# A two-helix minibinder against a Bacillales sigma factor

The target is a sigma factor from Bacillales, possibly just one domain of it. Sigma factors direct bacterial RNA polymerase to promoters.

Target sequence: MNIKLGLVARAKAGDSDAFQMLIHQEKANLYKMAFVYTRNEDDALEVFQETVYKALISISTLKDDQYVTTWLTRVLINTSVQHRGSGLSFRGLV

Starting binder: MSEKLTAREKRRVRRIIRRLRRRLRRAERRLRVTGDGEDRAQIRLIIKTYRILIFIFEDDLAA

Folding the sequences together gives this model.
Amino acid sequence: MNIKLGLVARAKAGDSDAFQMLIHQEKANLYKMAFVYTRNEDDALEVFQETVYKALISISTLKDDQYVTTWLTRVLINTSVQHRGSGLSFRGLV
Amino acid sequence: MSEKLTAREKRRVRRIIRRLRRRLRRAERRLRVTGDGEDRAQIRLIIKTYRILIFIFEDDLAA
């Protein structure tokens, strides 16, 4: 995934266009996974939104760029658990 | 060249975009009335997130 590794490096450096392209590339997988955990289209969208927000603020902490897909999946799973247990929403982070 | 969305799928994506746009407008209104610098920075990240998401879903419709 050579193009993806370049996007990850640029996103970690604060390149918003690279981050957007990375999320676009990962969208289908992340959104499908969110549905697996939530079993509800509306909740899956909420989890996906929160995952993108959390990834935006924390991608610079990703230690090994090759694991970006695994890392994003872990952010999504953690968000799914928090969403189900607390009802925490993207709006609640303000 | 990309996979065509069915009419049902296009309606769903348009519904998602409308919801995201409503949330973006809400976040923008909140920014206008928020004075605290740290809170404003967080709201700007939320706004950026919604803009990214809207772009991605609008691209699905253009395919």

The site is mostly helical. Nonpolar residues such as Leu45, Phe48, Val52, Tyr53, Leu56 and Phe90 lie among polar ones, including His24, Lys27, Glu41, Asp42 and Gln49. Binder positions 8 to 30 sit on its first helix, and 42 to 60 on its second. All structures and binding changes here are computed, and none is confirmed by measurement.

Each mutant is compared with the parent, the best design so far. Below, binder residues are spelled out, while three-letter names belong to the target.

## Contacts along both helices

Leucine 20 rests against Gln49, and aspartate 60 forms a salt bridge with Lys27. Does changing leucine 20 to histidine and aspartate 60 to glutamine hurt or help binding?

Prediction: it hurts badly. The histidine hydrogen-bonds to Gln49, but arginine 23 stops doing so, and the glutamine only grazes Lys27. Trading one hydrogen bond for another probably cannot repay a lost charge pair.

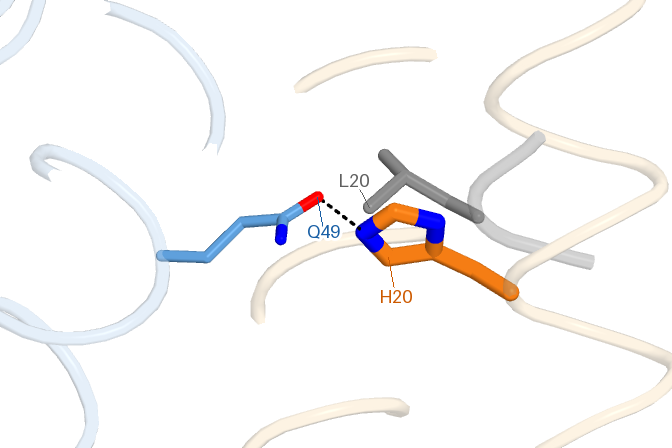
Leucine 20 to histidine beside Gln49, with the old side chain gray, the new one orange and the target's residues blue. Dashes in these pictures mark polar contacts in a single prediction; only those that persist from model to model count as bonds in the text.

Isoleucine 16 contacts Leu45, and glutamine 42 hydrogen-bonds to Tyr53. Would you expect isoleucine 16 to leucine, with glutamine 42 to asparagine, to destabilise the complex?

Prediction: yes, severely. No reliable bound arrangement emerges. The shorter asparagine may fall short of Tyr53, but there are no contacts to confirm this.

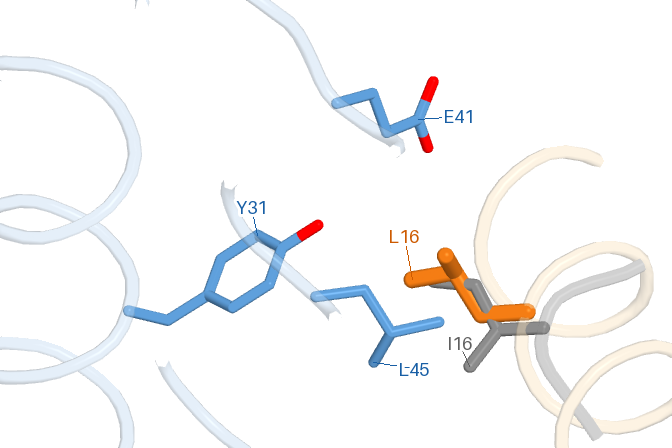
Isoleucine 16 to leucine, near Tyr31, Glu41 and Leu45.

Arginine 23 pairs with Glu46 and hydrogen-bonds to Gln49, while leucine 45 lies against Tyr53, Leu56 and Ile57. Is changing arginine 23 to glycine and leucine 45 to glutamine favourable for binding?

Prediction: yes, favourable, and this mutant becomes the parent. Glutamine keeps all three neighbours, presumably through its methylene groups, while glycine makes no lasting contact. The contacts do not explain the gain.

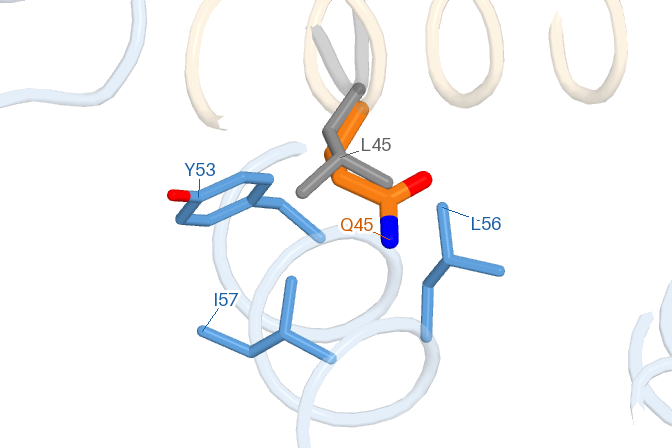
Leucine 45 to glutamine, against Tyr53, Leu56 and Ile57.

## Charged and polar partners

Arginine 15 forms a salt bridge with Glu41, and isoleucine 56 touches Ile23, His24 and Lys27. Does arginine 15 to phenylalanine, with isoleucine 56 to valine, undermine what the parent does well?

Prediction: no, it keeps pace, and the parent stays. Phenylalanine finds no regular partner, and valine loses Ile23. However, isoleucine 52 picks up Ile23 and arginine 12 hydrogen-bonds to the Glu41 backbone, which may compensate.

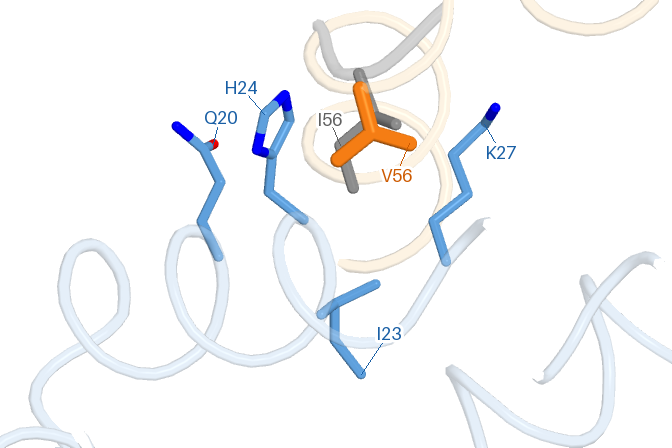
Isoleucine 56 to valine, near Gln20, Ile23, His24 and Lys27.

Isoleucine 16 meets Leu45, tyrosine 50 leans on Phe90, and aspartate 59 hydrogen-bonds to His24. Could isoleucine 16 to leucine, tyrosine 50 to aspartate and aspartate 59 to glutamate cost the binder some grip?

Prediction: yes, the grip loosens. Positions 16 and 59 keep their partners. Aspartate 50 bonds to Gln49 and Arg91 but abandons Phe90, and glutamine 42 loses its bond to Tyr53. Polar links may be a poor exchange for covering an aromatic ring.

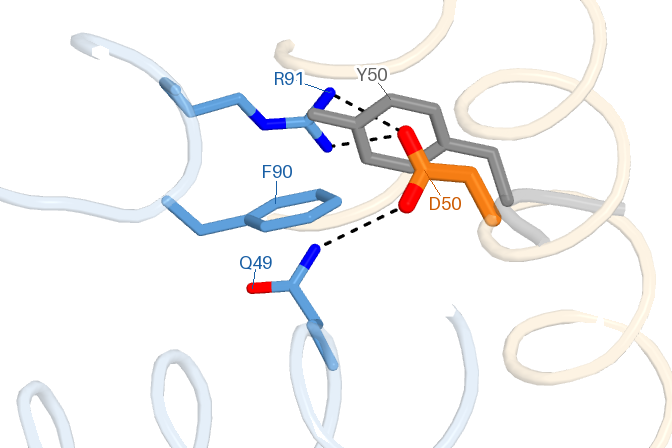
Tyrosine 50 to aspartate, among Gln49, Phe90 and Arg91.

Arginine 19 pairs with Asp42 but sits near the like-charged Arg91. Isoleucine 46 touches Tyr53, Phe90, Leu93 and Val94, and tyrosine 50 touches Phe90. Do arginine 19 to serine, isoleucine 46 to valine and tyrosine 50 to methionine hurt or help?

Prediction: they hurt greatly. Serine hydrogen-bonds to Arg91 and methionine retains Phe90, but the Asp42 bridge goes, valine misses Val94, and neighbouring contacts fall away. The losses are too scattered to blame one substitution.

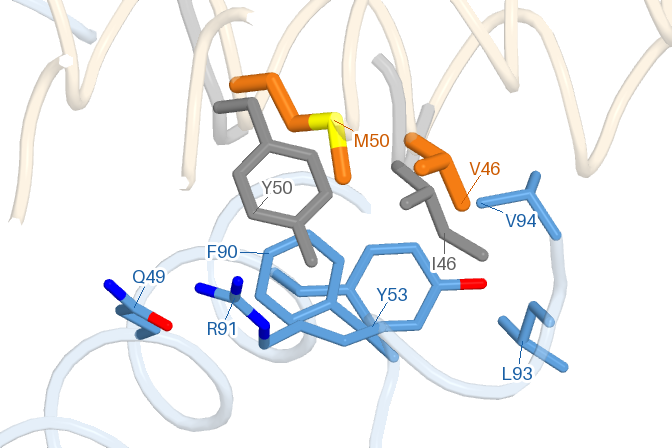
Isoleucine 46 to valine and tyrosine 50 to methionine, near Tyr53, Phe90, Leu93 and Val94.

Lysine 48 hydrogen-bonds to Ser16 and lies along Leu56, while aspartate 59 bonds to His24. Would you expect lysine 48 to glutamate and aspartate 59 to asparagine to destabilise the complex?

Prediction: yes, it is likely destabilised. Glutamate keeps both contacts, but asparagine hardly reaches His24. That histidine may prefer a carboxylate, although the charge reversal at 48 could also matter.

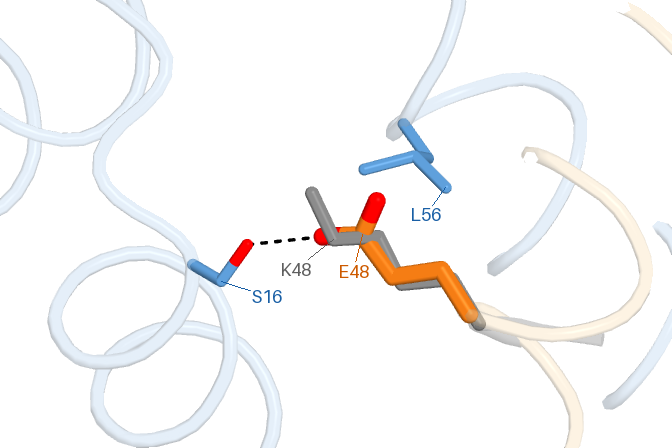
Lysine 48 to glutamate, beside Ser16 and Leu56.

## The second helix and its nonpolar neighbours

Glutamine 45 contacts Tyr53, Leu56 and Ile57, and threonine 49 nestles among Val52, Tyr53 and Phe90. Is changing glutamine 45 to tyrosine and threonine 49 to phenylalanine favourable?

Prediction: no, strongly unfavourable. Phenylalanine adds Gln49, but tyrosine loses Tyr53, and the first helix loses its salt bridges from arginines 12 and 19. Two bulky rings may lever the binder out of position.

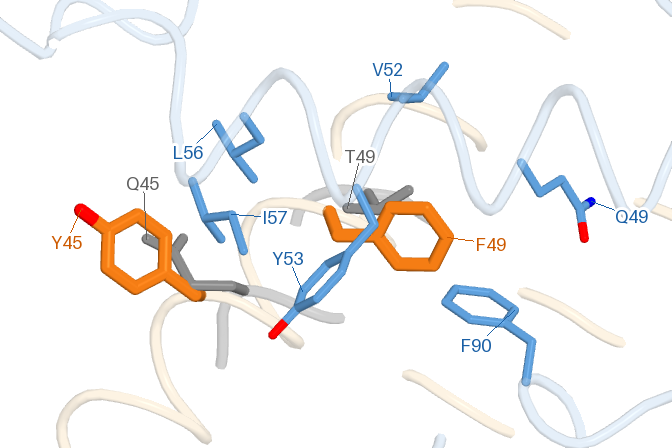
Threonine 49 to phenylalanine and glutamine 45 to tyrosine, near Val52, Tyr53, Leu56 and Phe90.

Arginine 15 pairs with Glu41, threonine 49 meets Val52, Tyr53 and Phe90, and phenylalanine 57 touches Lys27, Leu45 and Phe48. Do arginine 15 to aspartate, threonine 49 to isoleucine and phenylalanine 57 to tyrosine undermine the parent's binding?

Prediction: yes, drastically, leaving no convincing complex. Aspartate could repel Glu41, isoleucine could crowd its pocket, and tyrosine could bury an unpaired hydroxyl. These possibilities cannot be separated.

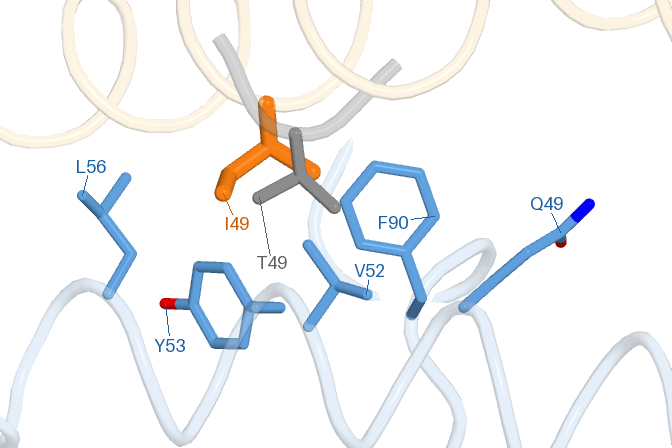
Threonine 49 to isoleucine, near Val52, Tyr53 and Phe90.

Arginine 12 pairs with Glu41, phenylalanine 55 rests on Gln20, and isoleucine 56 meets Ile23, His24 and Lys27. Could arginine 12 to valine, phenylalanine 55 to proline and isoleucine 56 to arginine cost some grip?

Prediction: yes, a great deal, and the binder's placement becomes uncertain. Valine cannot form a salt bridge, proline tends to break helices, and arginine brings positive charge toward Lys27. Any of these could contribute.

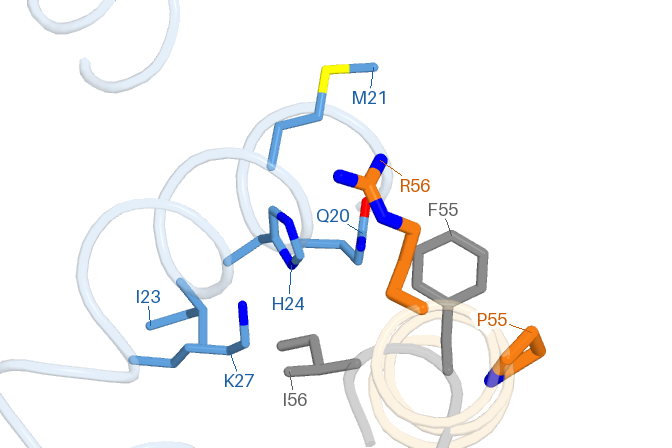
Isoleucine 56 to arginine and phenylalanine 55 to proline, near Gln20, Ile23, His24 and Lys27.

Arginine 19 bridges to Asp42 near Arg91, and phenylalanine 57 contacts Lys27, Leu45 and Phe48. Does arginine 19 to lysine, with phenylalanine 57 to methionine, hurt or help?

Prediction: it hurts badly. Lysine preserves the bridge, whereas methionine holds none of the ring's partners. The missing phenyl ring is the likelier cause.

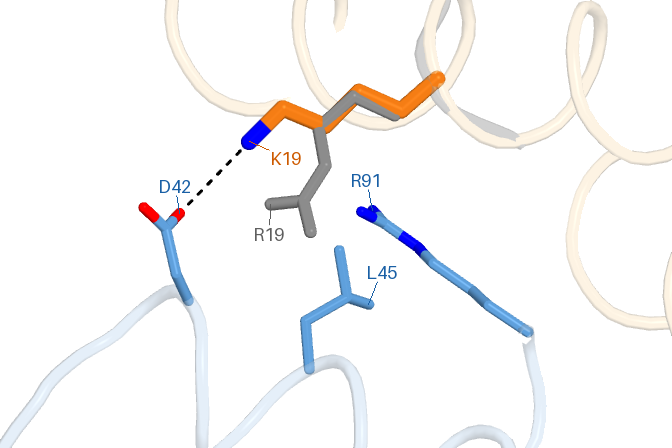
Arginine 19 to lysine, near Asp42, Leu45 and Arg91.

Arginine 26 brushes Arg91 and Val94, alanine 27 grazes Val94, and isoleucine 56 meets Ile23, His24 and Lys27. Would arginine 26 to glutamine, alanine 27 to leucine and isoleucine 56 to valine destabilise the complex?

Prediction: yes, stability likely falls. Glutamine makes no lasting contact, leucine settles on Val94, and valine keeps its neighbours. Leucine 20 leaves Gln49 and glutamine 42 loses its Tyr53 bond. Since valine 56 appeared in a neutral mutant earlier, the first-helix substitutions are more suspect.

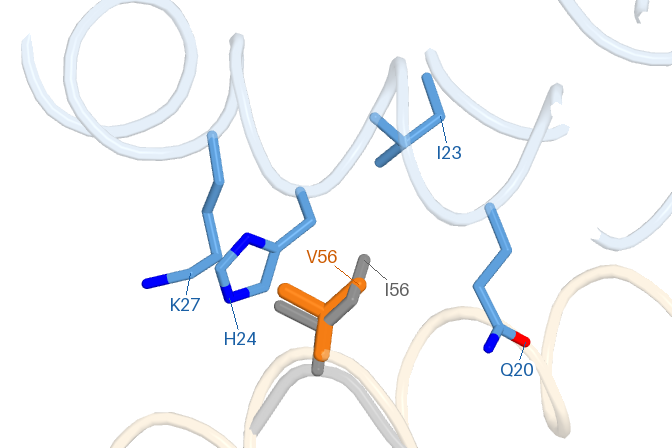
Isoleucine 56 to valine, beside Ile23, His24 and Lys27.

Isoleucine 16 touches Leu45, and isoleucine 52 sits against Phe19 and Gln20. Is changing isoleucine 16 to valine and isoleucine 52 to histidine favourable?

Prediction: no, very unfavourable, with no dependable binding arrangement. A polar ring may suit Phe19 poorly, and the shorter valine may cover less of Leu45.

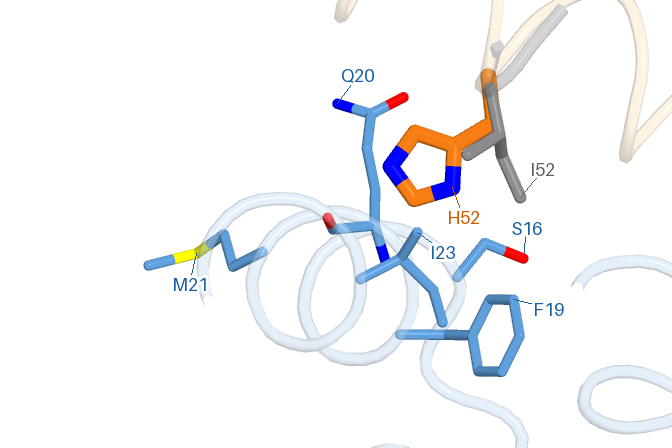
Isoleucine 52 to histidine, laid onto the parent's pose near Phe19, Gln20 and Ile23.

## Around the target's tail and central helix

Isoleucine 46 contacts Tyr53, Phe90, Leu93 and Val94, and isoleucine 56 contacts Ile23, His24 and Lys27. Do isoleucine 46 to valine and isoleucine 56 to leucine undermine the parent's binding?

Prediction: no, they build on it, giving a new parent. Valine gives up Tyr53, while leucine exchanges Ile23 for Phe48. Phenylalanine 57 gains Tyr31, and arginine 19 leaves both Asp42 and Arg91. Leucine branches farther from the backbone, which may help it reach Phe48.

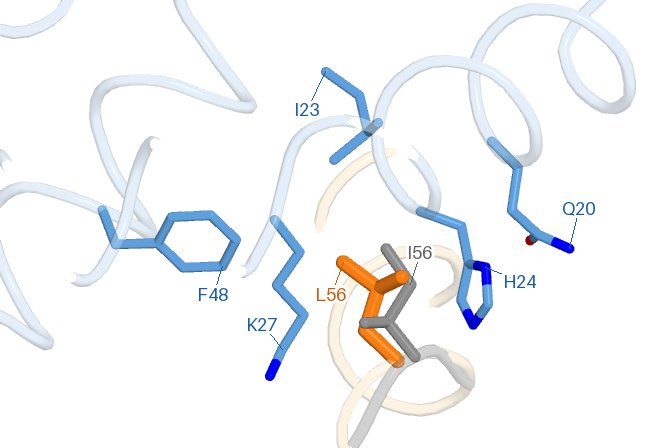
Isoleucine 56 to leucine, among Ile23, His24, Lys27 and Phe48.

In this parent, arginines 8 and 19 have no regular partners, and leucine 20 only skims Gln49. Could arginine 8 to alanine, arginine 19 to aspartate and leucine 20 to tyrosine cost some grip?

Prediction: no, the grip tightens, and this mutant becomes the parent. Tyrosine lies against Gln49 and hydrogen-bonds to it, and leucine 53 gains Phe90. Alanine stays clear of the target, while aspartate lightly touches Arg91, where negative charge may suit. Histidine 20 also bonded to Gln49 in a much poorer mutant, so that bond alone guarantees nothing.

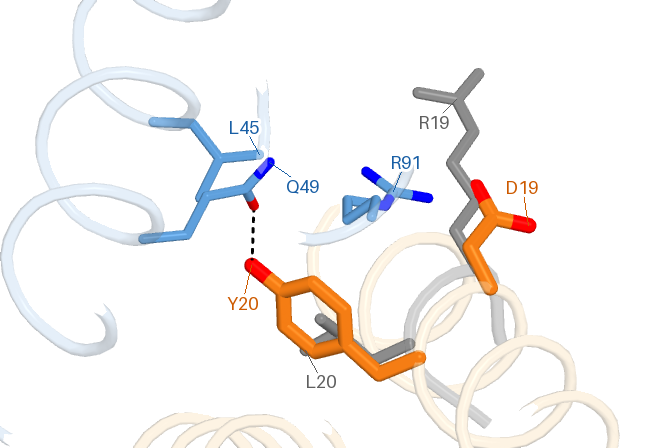
Leucine 20 to tyrosine and arginine 19 to aspartate, near Leu45, Gln49 and Arg91.

Serine 2, in a loop, has no steady partner, and valine 46 touches Phe90, Leu93 and Val94. Does serine 2 to proline, with valine 46 to isoleucine, hurt or help?

Prediction: neither, so the parent stays. Proline makes no lasting contact. Isoleucine regains Tyr53, and new hydrogen bonds reach Arg91 and Leu93, but nearby packing is lost. Position 46 seems to accept either residue, suggesting that leucine 56 drove the earlier gain.

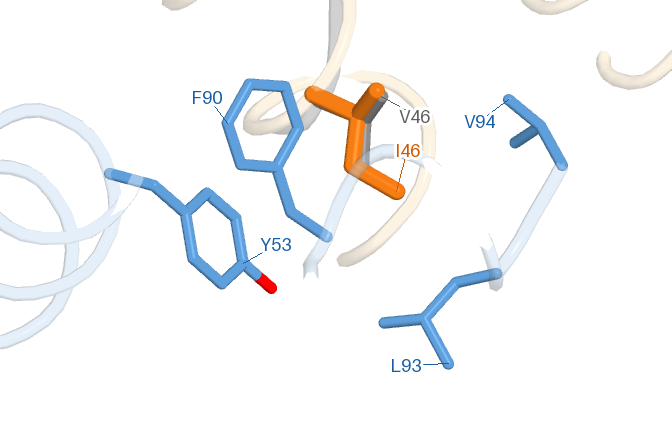
Valine 46 to isoleucine, among Tyr53, Phe90, Leu93 and Val94.

Arginine 12 bonds to the Glu41 backbone and pairs with Asp42, aspartate 19 grazes Arg91, and glutamine 45 contacts Leu56 and Ile57. Would arginine 12 to glutamate, aspartate 19 to asparagine and glutamine 45 to valine destabilise the complex?

Prediction: yes, severely. Valine adds Tyr53, but positions 12 and 19 disengage, and contacts with Arg91 and Val94 fall away elsewhere. The acidic Glu41 and Asp42 probably repel the glutamate.

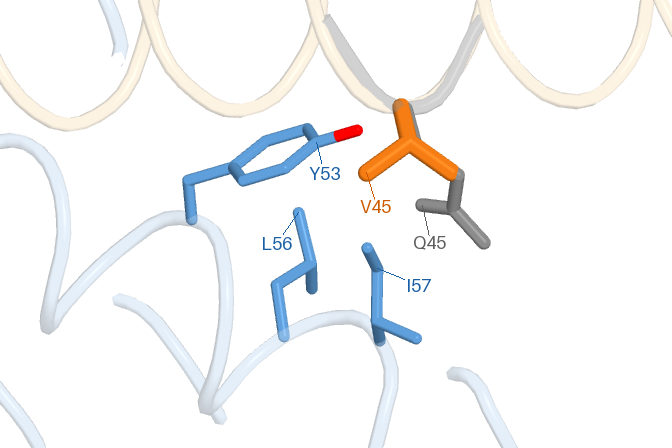
Glutamine 45 to valine, against Tyr53, Leu56 and Ile57.

## What this target wants from a binder

The best design carries arginine 8 to alanine, arginine 19 to aspartate, leucine 20 to tyrosine, arginine 23 to glycine, leucine 45 to glutamine, isoleucine 46 to valine and isoleucine 56 to leucine. It is predicted to bind far better than the start, with a confidently modelled interface.

Final binder: MSEKLTAAEKRRVRRIIRDYRRGLRRAERRLRVTGDGEDRAQIRQVIKTYRILIFLFEDDLAA

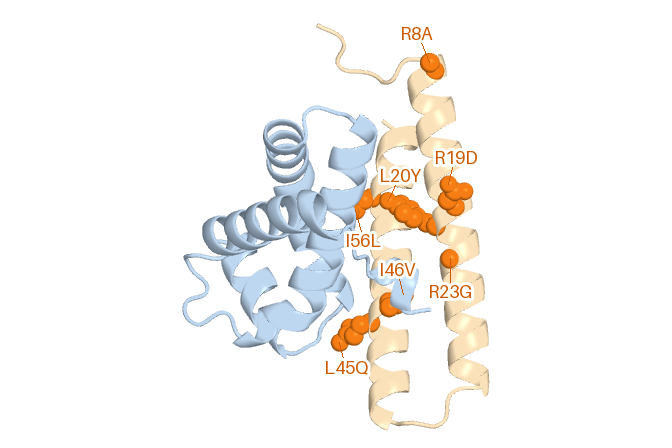
The final complex, with the target pale blue, the binder pale orange and side chains that differ from the start as orange spheres.

The predictions favor a largely nonpolar face on the second helix: valine or isoleucine at 46, a small threonine at 49 and tyrosine at 50 around Phe90, isoleucine 52 against Phe19, leucines 53 and 56 against Phe48, and phenylalanine 57 against Leu45 and Lys27. Glutamine serves at 45.

Around that face, they favor arginine 12 toward Glu41 and Asp42, isoleucine 16 on Leu45, tyrosine 20 on Gln49, and aspartates 59 and 60 toward His24 and Lys27. The salt bridges from positions 15, 19 and 23 appear dispensable.

They disfavor extra bulk at 49, histidine at 52, proline within the helix, replacing phenylalanine 57, acidic residues facing Glu41, and neutralising aspartate 59 or 60. Every mutant combines substitutions, so each of these preferences remains an inference.